The binder covers a surface of β-strands and their connecting loops on a Kelch-like protein from Desmophyllum pertusum. Mostly nonpolar side chains line the strands, while the loops add polar and charged groups. The binder, a 71-residue minibinder, meets this surface with its first and third helices.

Target sequence: MVTVVRGQIYAIEFNTSTEESTISRYNVELCSWETVLTSHQGCRVESCVVTAGNHLYVFGGKPPQASEYVAKAERFDTLENKWEEIADMQQARGCACGVATQGKIFVARGRKENIFLPQTCEMYNVSTNDGNLLEA

Starting binder: SLKKIIKEMAEAMQEDIKSMDDLEDDEDIQAALKFVQKALKNDDEDDDKILDKLIKYAKKIQAKIAIKELQ

A model of the two together, with the target as the first chain:
Amino acid sequence: MVTVVRGQIYAIEFNTSTEESTISRYNVELCSWETVLTSHQGCRVESCVVTAGNHLYVFGGKPPQASEYVAKAERFDTLENKWEEIADMQQARGCACGVATQGKIFVARGRKENIFLPQTCEMYNVSTNDGNLLEA
Amino acid sequence: SLKKIIKEMAEAMQEDIKSMDDLEDDEDIQAALKFVQKALKNDDEDDDKILDKLIKYAKKIQAKIAIKELQ
């Protein structure tokens, strides 16, 4: 996934073999990607990845070798270059859609294991690290 | 409720649109906003359809904001 933070291009990639996430930043002058951090944190396949403020958010999905989706949420701070755990979602979900706007993140749809969740949406308040996800 | 979340998402989208002249002039985005506002006022569309339209256009708005941030 590729996104923009503070006028710079960032990417997040998941390696299922090593169970690691890699955050990279594009260096325009060198025309190349520079690794910012490789870590076991944030590495979940079928997760919802959303950019908001100075952070890259990872909601739900599952660890590469796991069978069940999780409600876990994490964010990568692009100023401090570190991962932080944040409040869990109210429902474990994979393949969800995410949108960030006006200091809020909406995480919608997806599935819990093999159960489709068509009428659910949760909201996270980005303004503080004490986000409260609203039930649909 | 889902209806409450839809209303908050629509309000956030309106604020984003006001922040950029290019978004205020975008006919597709304005039509989508009008559809959502009418649907919420009249309660004549199902919430899933409203949510789908909101997600689609909110993503489009955020993409335009991000592209402008690169310039």

Nothing here is measured: the structures are predictions, and each effect on binding is a computed judgment of the modelled interface. Every trial edits the best design so far and is compared with it. Edited residues always belong to the binder, and the residues they touch belong to the target.

## Trial 1: Positions 9 and 16

Binder Met9 rests on target Val99 and Phe106, while Asp16 hydrogen-bonds to Thr101 and Gln102. What follows from Met9 to Ile and Asp16 to Val?

The pair is predicted to be deleterious. Ile9 reaches only Phe106, and Val16 touches Gln102 without hydrogen bonding. Shorter reach and lost polar bonds may both contribute.

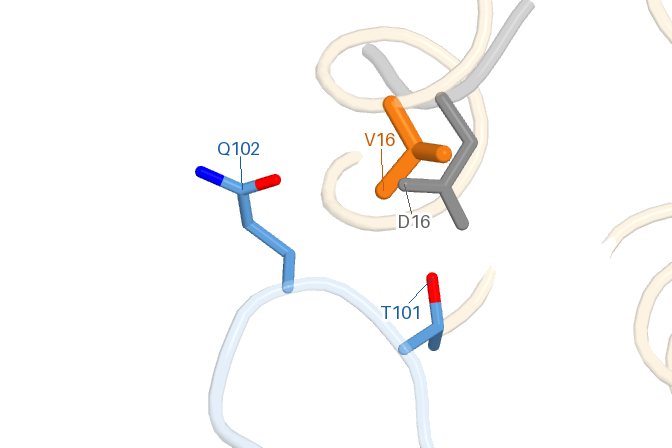
Asp16 to Val beside target Thr101 and Gln102, with the old side chain gray, the new one orange and target residues blue. Here and below, any dashes link polar atoms that lie close in one sampled model; only those that persist from model to model count as bonds in the text.

## Trial 2: Positions 51 and 69

Leu51 lies against target Cys121, and Glu69 only grazes the stretch from Val4 to Gly7. How do Leu51 to Tyr and Glu69 to Gln fare?

Together they are predicted to be deleterious. Tyr51 adds contact with Ala108, and Gln69 packs against Val4 and hydrogen-bonds to the backbone of Arg6 and Gly7. However, binder Leu2 loses target Gln119, and binder Asp48 loses a backbone hydrogen bond to target Arg109. The larger ring may nudge its neighbors out of place.

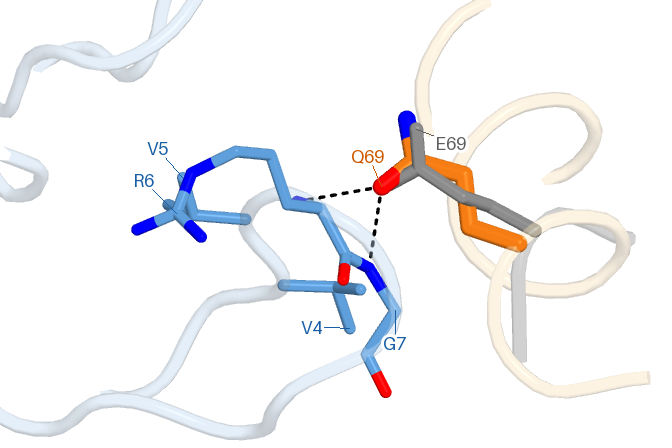
Glu69 to Gln beside target Val4, Val5, Arg6 and Gly7.

## Trial 3: Positions 16 and 48

Asp16 bonds to target Thr101 and Gln102. Asp48 forms a salt bridge with Arg109 and a hydrogen bond with Gln119. What do Asp16 to Glu and Asp48 to Asn do?

The predicted effect is neutral, so neither is kept. Glu16 still bonds to Thr101, and Asn48 trades the salt bridge for a hydrogen bond to Arg109. The charge at position 48 appears dispensable.

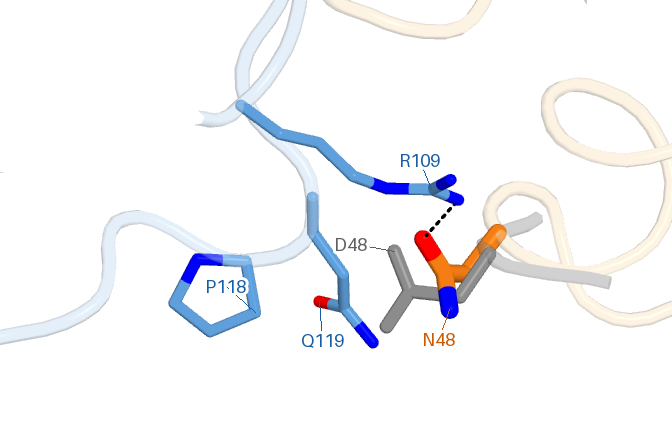
Asp48 to Asn beside target Arg109, Pro118 and Gln119.

## Trial 4: Position 16

What happens with Asp16 to Val alone, replacing the hydrogen-bond partner of target Thr101 and Gln102?

This edit is predicted to be deleterious. Valine still touches Gln102, but its hydrocarbon side chain cannot accept hydrogen bonds. This loop probably favors a polar partner.

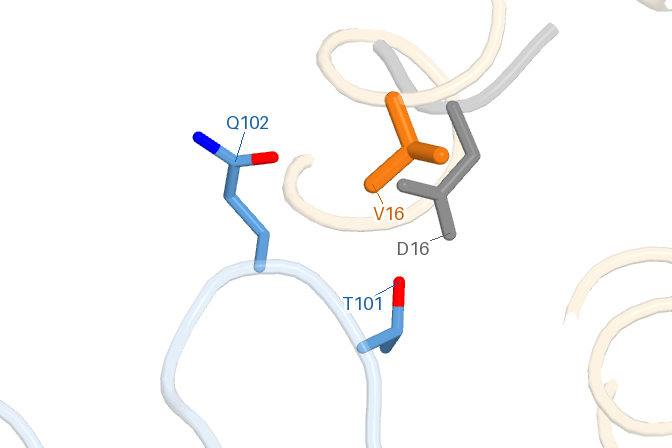
Asp16 to Val beside target Thr101 and Gln102.

## Trial 5: Positions 1 and 5

Ser1 brushes target Glu135 and Ala136, while Ile5 sits on Phe106, Cys121 and Leu134. What comes of Ser1 to Tyr and Ile5 to Leu?

The prediction is strongly deleterious. The binder cannot be placed reliably on the target, so there are no trustworthy contacts to explain the result or single out either edit.

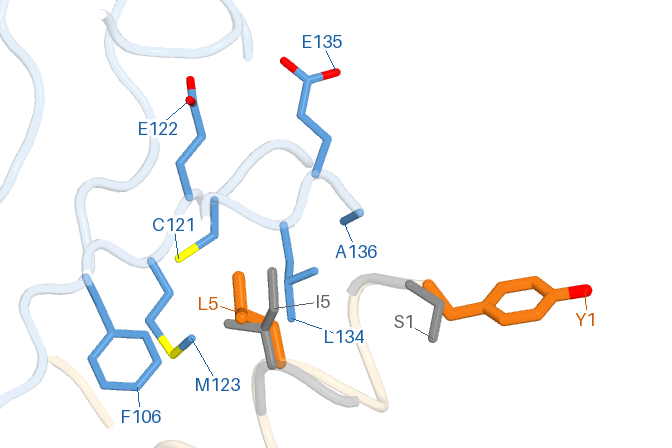
Ile5 to Leu and Ser1 to Tyr near target Phe106, Cys121, Leu134 and Ala136.

## Trial 6: Positions 16 and 69

Asp16 bonds to target Thr101 and Gln102, and Glu69 lies loosely near Arg6. How does the design respond to Asp16 to Tyr and Glu69 to Lys?

These edits are predicted to be strongly deleterious, and the binding position becomes uncertain. A bulky ring at the polar loop or a positive charge near Arg6 could be responsible.

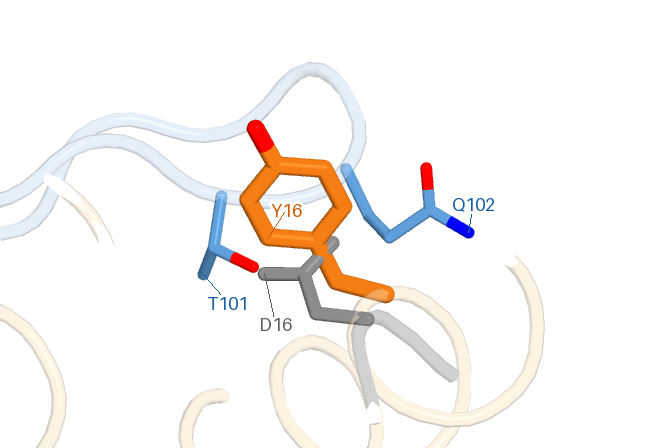
Asp16 to Tyr beside target Thr101 and Gln102.

## Trial 7: Positions 59 and 69

Lys59 leans on target Val99, while Glu69 skims Val4 through Gly7. What is the effect of Lys59 to Ile and Glu69 to Ile?

A strongly deleterious effect is predicted, with no dependable model of the complex. Both edits replace a flexible, charged side chain with a branched, nonpolar one, but the cause remains unresolved.

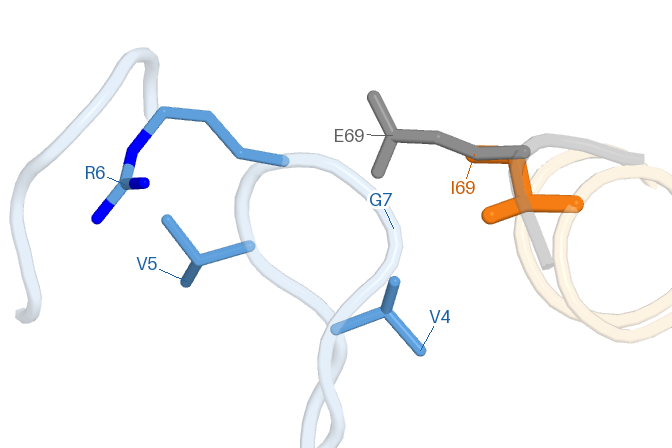
Glu69 to Ile near target Val4 through Gly7, with the variant laid onto the earlier design's pose.

## Trial 8: Position 15

Glu15 rests against target Gln102. What does Glu15 to Gln do?

It is predicted to be neutral and is set aside. Glutamine has nearly the same shape and keeps the contact, suggesting that charge matters little here.

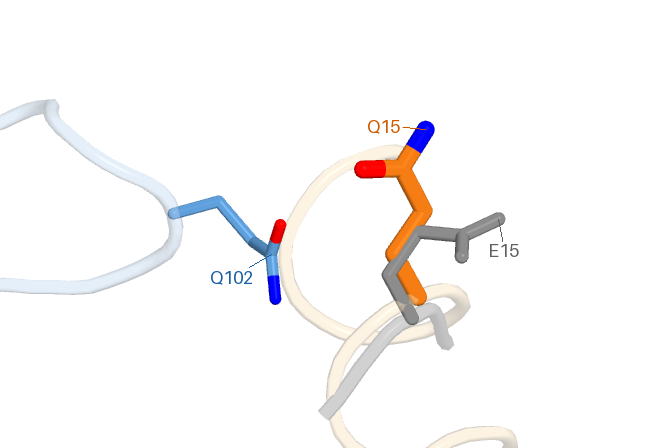
Glu15 to Gln beside target Gln102.

## Trial 9: Positions 16 and 70

Asp16 bonds to target Thr101 and Gln102, and Leu70 covers target Val4, Gly7 and Ile9. How do Asp16 to Glu and Leu70 to Gln turn out?

The combination is predicted to be deleterious. Glu16 bonds to Thr101 and the backbone of Gln102, but Gln70 retains only Val4. Since Glu16 was tolerated in trial 3, the likelier cost is putting a polar amide on a nonpolar patch.

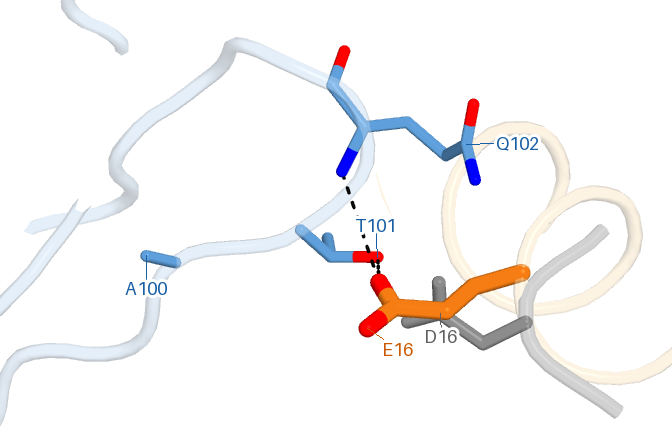
Asp16 to Glu beside target Ala100, Thr101 and Gln102.

## Trial 10: Positions 5 and 48

Ile5 contacts target Phe106, Cys121 and Leu134, while Asp48 engages Arg109 and Gln119. What results from Ile5 to Val and Asp48 to Gln?

The predicted result is deleterious. Val5 keeps the same partners with less bulk, and Gln48 touches Gln119 but makes no bonds to Arg109. Either looser packing or the longer side chain at 48 might account for it.

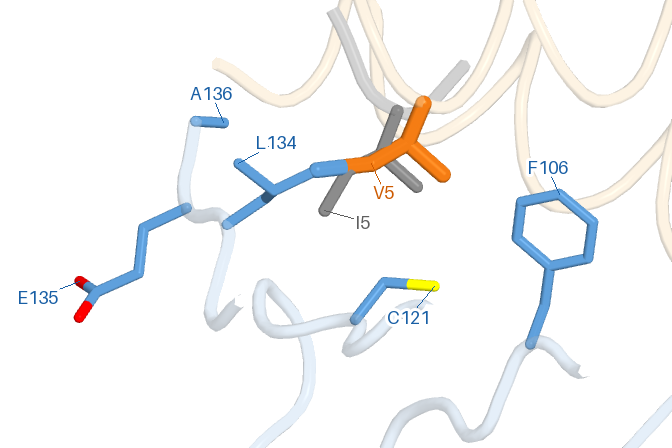
Ile5 to Val beside target Phe106, Cys121 and Leu134.

## Trial 11: Positions 48 and 55

Asp48 bonds to target Arg109 and Gln119, whereas Ile55 scarcely reaches Cys97, Val99 and Ala108. What happens with Asp48 to Gly and Ile55 to Met?

This pair is predicted to be beneficial, and both edits enter the best design so far. Met55 settles onto Cys97, Gly98, Val99 and Ala108. Gly48 gives up the salt bridge, while binder Asp46 gains a hydrogen bond to target Gln119. Methionine's long, flexible chain plausibly fills a gap, although neither edit is tested alone.

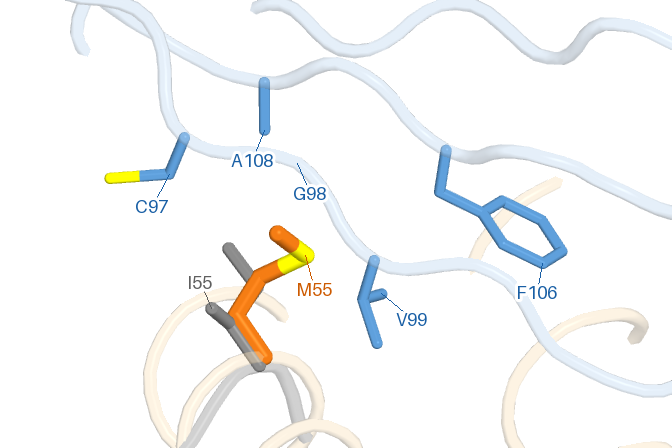
Ile55 to Met beside target Cys97, Gly98, Val99 and Ala108.

## Trial 12: Positions 1 and 69

Ser1 now grazes target Leu134, and Glu69 grazes Val4, Arg6 and Gly7. What do Ser1 to Tyr and Glu69 to Thr bring?

They are predicted to be strongly deleterious. Tyr1 reaches Ala136, Thr69 stays marginal, and binder Ile5 loses target Glu122. These small contact changes do not explain so large an effect.

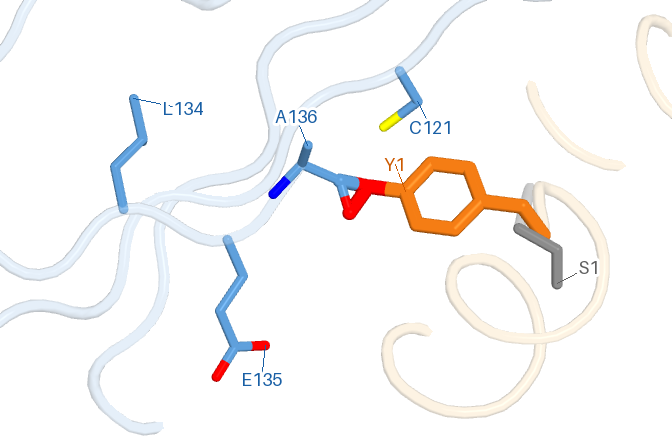
Ser1 to Tyr near target Leu134, Glu135 and Ala136.

## Trial 13: Positions 1 and 12

Ser1 has only faint contact with target Leu134, while Ala12 nestles against Thr101 and Gln102. How do Ser1 to Thr and Ala12 to Val compare?

Here the prediction is strongly deleterious. Thr1 remains peripheral, and Val12 adds contact with Lys104. Valine may crowd the loop and suits a helix less well than alanine, but the edit at position 1 cannot be excluded.

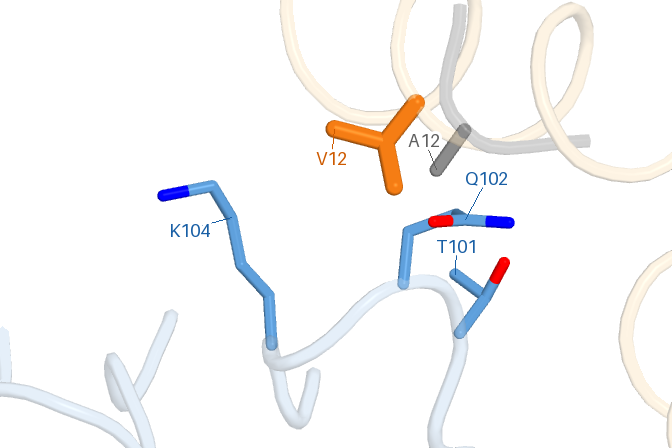
Ala12 to Val beside target Thr101, Gln102 and Lys104.

## Trial 14: Position 9

In the best design so far, binder Met9 contacts only target Phe106. What follows from Met9 to Phe?

The edit is predicted to be beneficial and is carried forward. Phe9 spans Val99, Thr101 and Phe106, and binder Ala12 and Gln62 gain hydrogen bonds to target Thr101 and Ala100, respectively. A broad aromatic ring probably covers this largely nonpolar patch more completely.

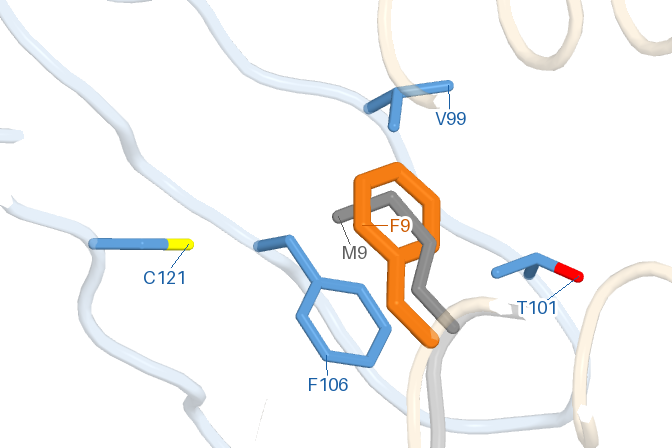
Met9 to Phe beside target Val99, Thr101 and Phe106.

## Trial 15: Positions 14 and 16

Gln14 has no lasting contact with the target, and Asp16 bonds to Thr101 and Gln102. What is the outcome of Gln14 to Leu and Asp16 to Glu?

A beneficial effect is predicted, and both edits are kept. Glu16 bonds to Thr101 and lies against both Thr101 and Gln102, while Leu14 stays off the interface. Both residues favor helices and may steady the binder. Earlier pairs containing Glu16 brought no gain, so it cannot take the credit alone.

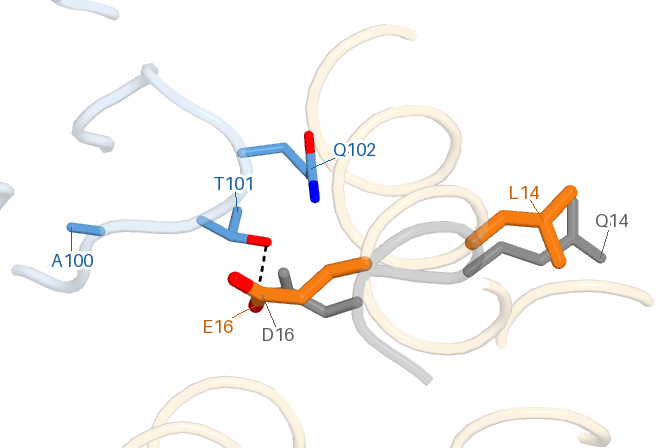
Asp16 to Glu and Gln14 to Leu, with target Ala100, Thr101 and Gln102.

## Trial 16: Positions 5 and 15

Ile5 now meets target Phe106, Cys121 and Ala136, and Glu15 meets Gln102. What comes of Ile5 to Met and Glu15 to Gln?

The pair is predicted to be neutral and is not retained. Met5 keeps Phe106 and Cys121 and trades Ala136 for Glu122, Met123 and Leu134, while Gln15 keeps Gln102. Touching more residues need not improve the fit.

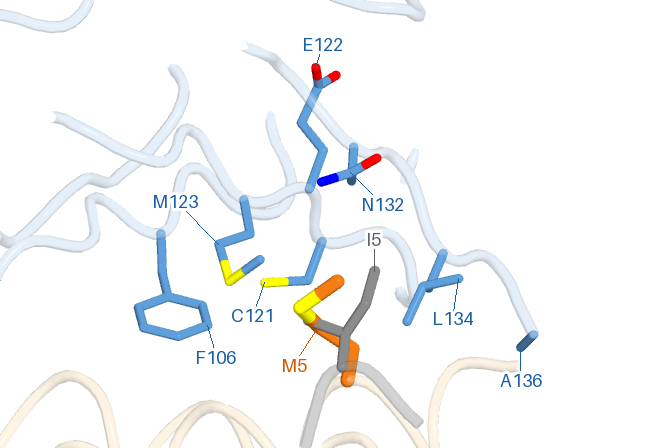
Ile5 to Met among target Phe106, Cys121, Glu122, Met123 and Leu134.

## Trial 17: Position 51

Leu51 sits on target Ala108 and Cys121. How does Leu51 to His fare?

This edit is predicted to be strongly deleterious. His51 keeps Cys121 but loses Ala108, and binder Leu2 loses target Gln119, as it did with Tyr51. A rigid ring bearing polar atoms seems poorly suited to this nonpolar spot.

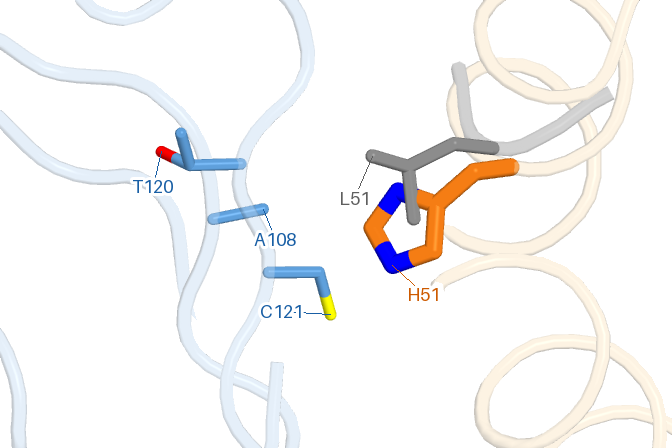
Leu51 to His beside target Ala108, Thr120 and Cys121.

## Trial 18: Positions 9 and 12

Binder Phe9 covers target Val99, Thr101 and Phe106, while Ala12 now only brushes Thr101, Gln102 and Lys104. What do Phe9 to Leu and Ala12 to Thr do?

Their predicted effect is deleterious. Leu9 reaches only Phe106, and Thr12 presses against Thr101 and Gln102 as binder Glu15 loses target Gln102. Reduced coverage at 9 and crowding at 12 are both plausible.

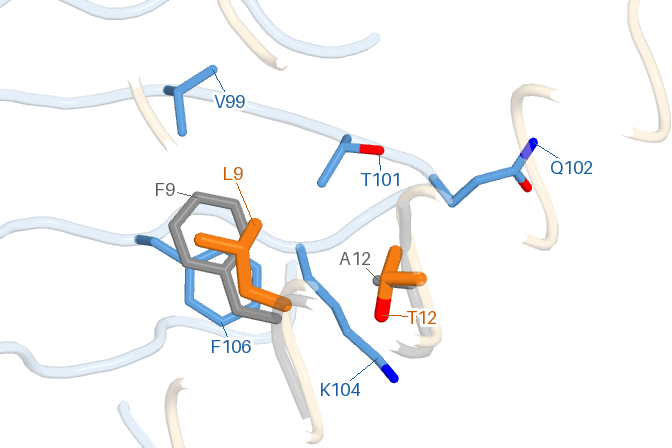
Phe9 to Leu and Ala12 to Thr beside target Val99, Thr101, Gln102 and Phe106.

## Trial 19: Position 69

Glu69 skims target Val4 through Gly7. What does Glu69 to Gln do alone?

It is predicted to be neutral and is not adopted. Gln69 contacts Val4 and bonds to the backbone of Gly7, perhaps too near the exposed edge to matter. This points toward Tyr51 as the likelier problem in trial 2.

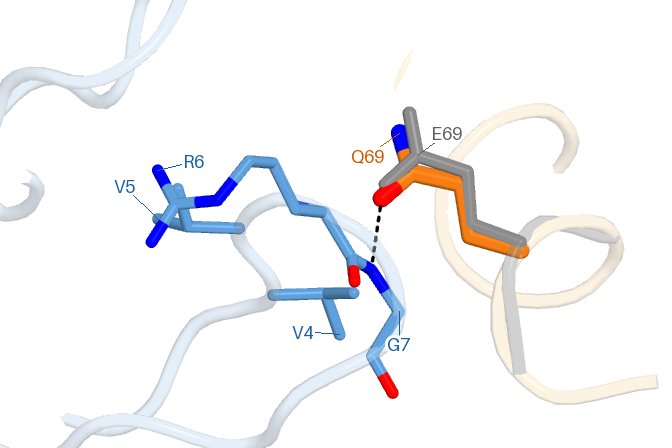
Glu69 to Gln beside target Val4, Val5, Arg6 and Gly7.

## The design and its target

The best design overall comes from trial 15 and carries Met9 to Phe, Gln14 to Leu, Asp16 to Glu, Asp48 to Gly and Ile55 to Met. Its predicted binding is far better than the starting design's, and its interface is modelled with confidence.

Final binder: SLKKIIKEFAEAMLEEIKSMDDLEDDEDIQAALKFVQKALKNDDEDDGKILDKLMKYAKKIQAKIAIKELQ

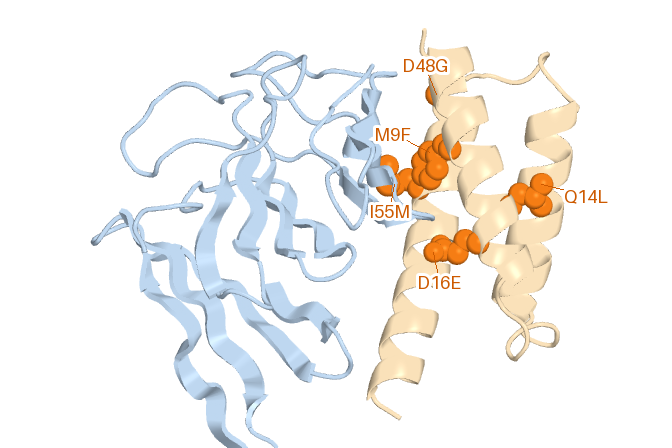
The final complex, with the target pale blue, the binder pale orange and side chains that differ from the start as orange spheres.

The predictions favor nonpolar coverage of the target's strands. Binder position 9 suits an aromatic ring over Val99, Thr101 and Phe106, the only gain traced to a single edit. Beside it, they favor Ile or Met at 5 against Phe106 and Cys121, Leu at 51 against Ala108 and Cys121, and probably Met at 55 along Cys97 to Val99. Leu at 70 covers the separate patch around target Val4 and Ile9.

Around that core, the predictions favor a hydrogen-bond acceptor, Glu or Asp, at binder position 16 for target Thr101. Binder Glu8 and Asp52 form salt bridges with target Lys104 and Arg109, though neither is tested. Charge seems optional at 15, 48 and 69.

The clearest things to avoid, by these predictions, are valine at 16 and histidine at 51. Paired edits also caution against tyrosine at 51, smaller side chains at 9, branched ones at 12, a polar one at 70, larger ones at 1, and Lys, Ile or Thr at 69.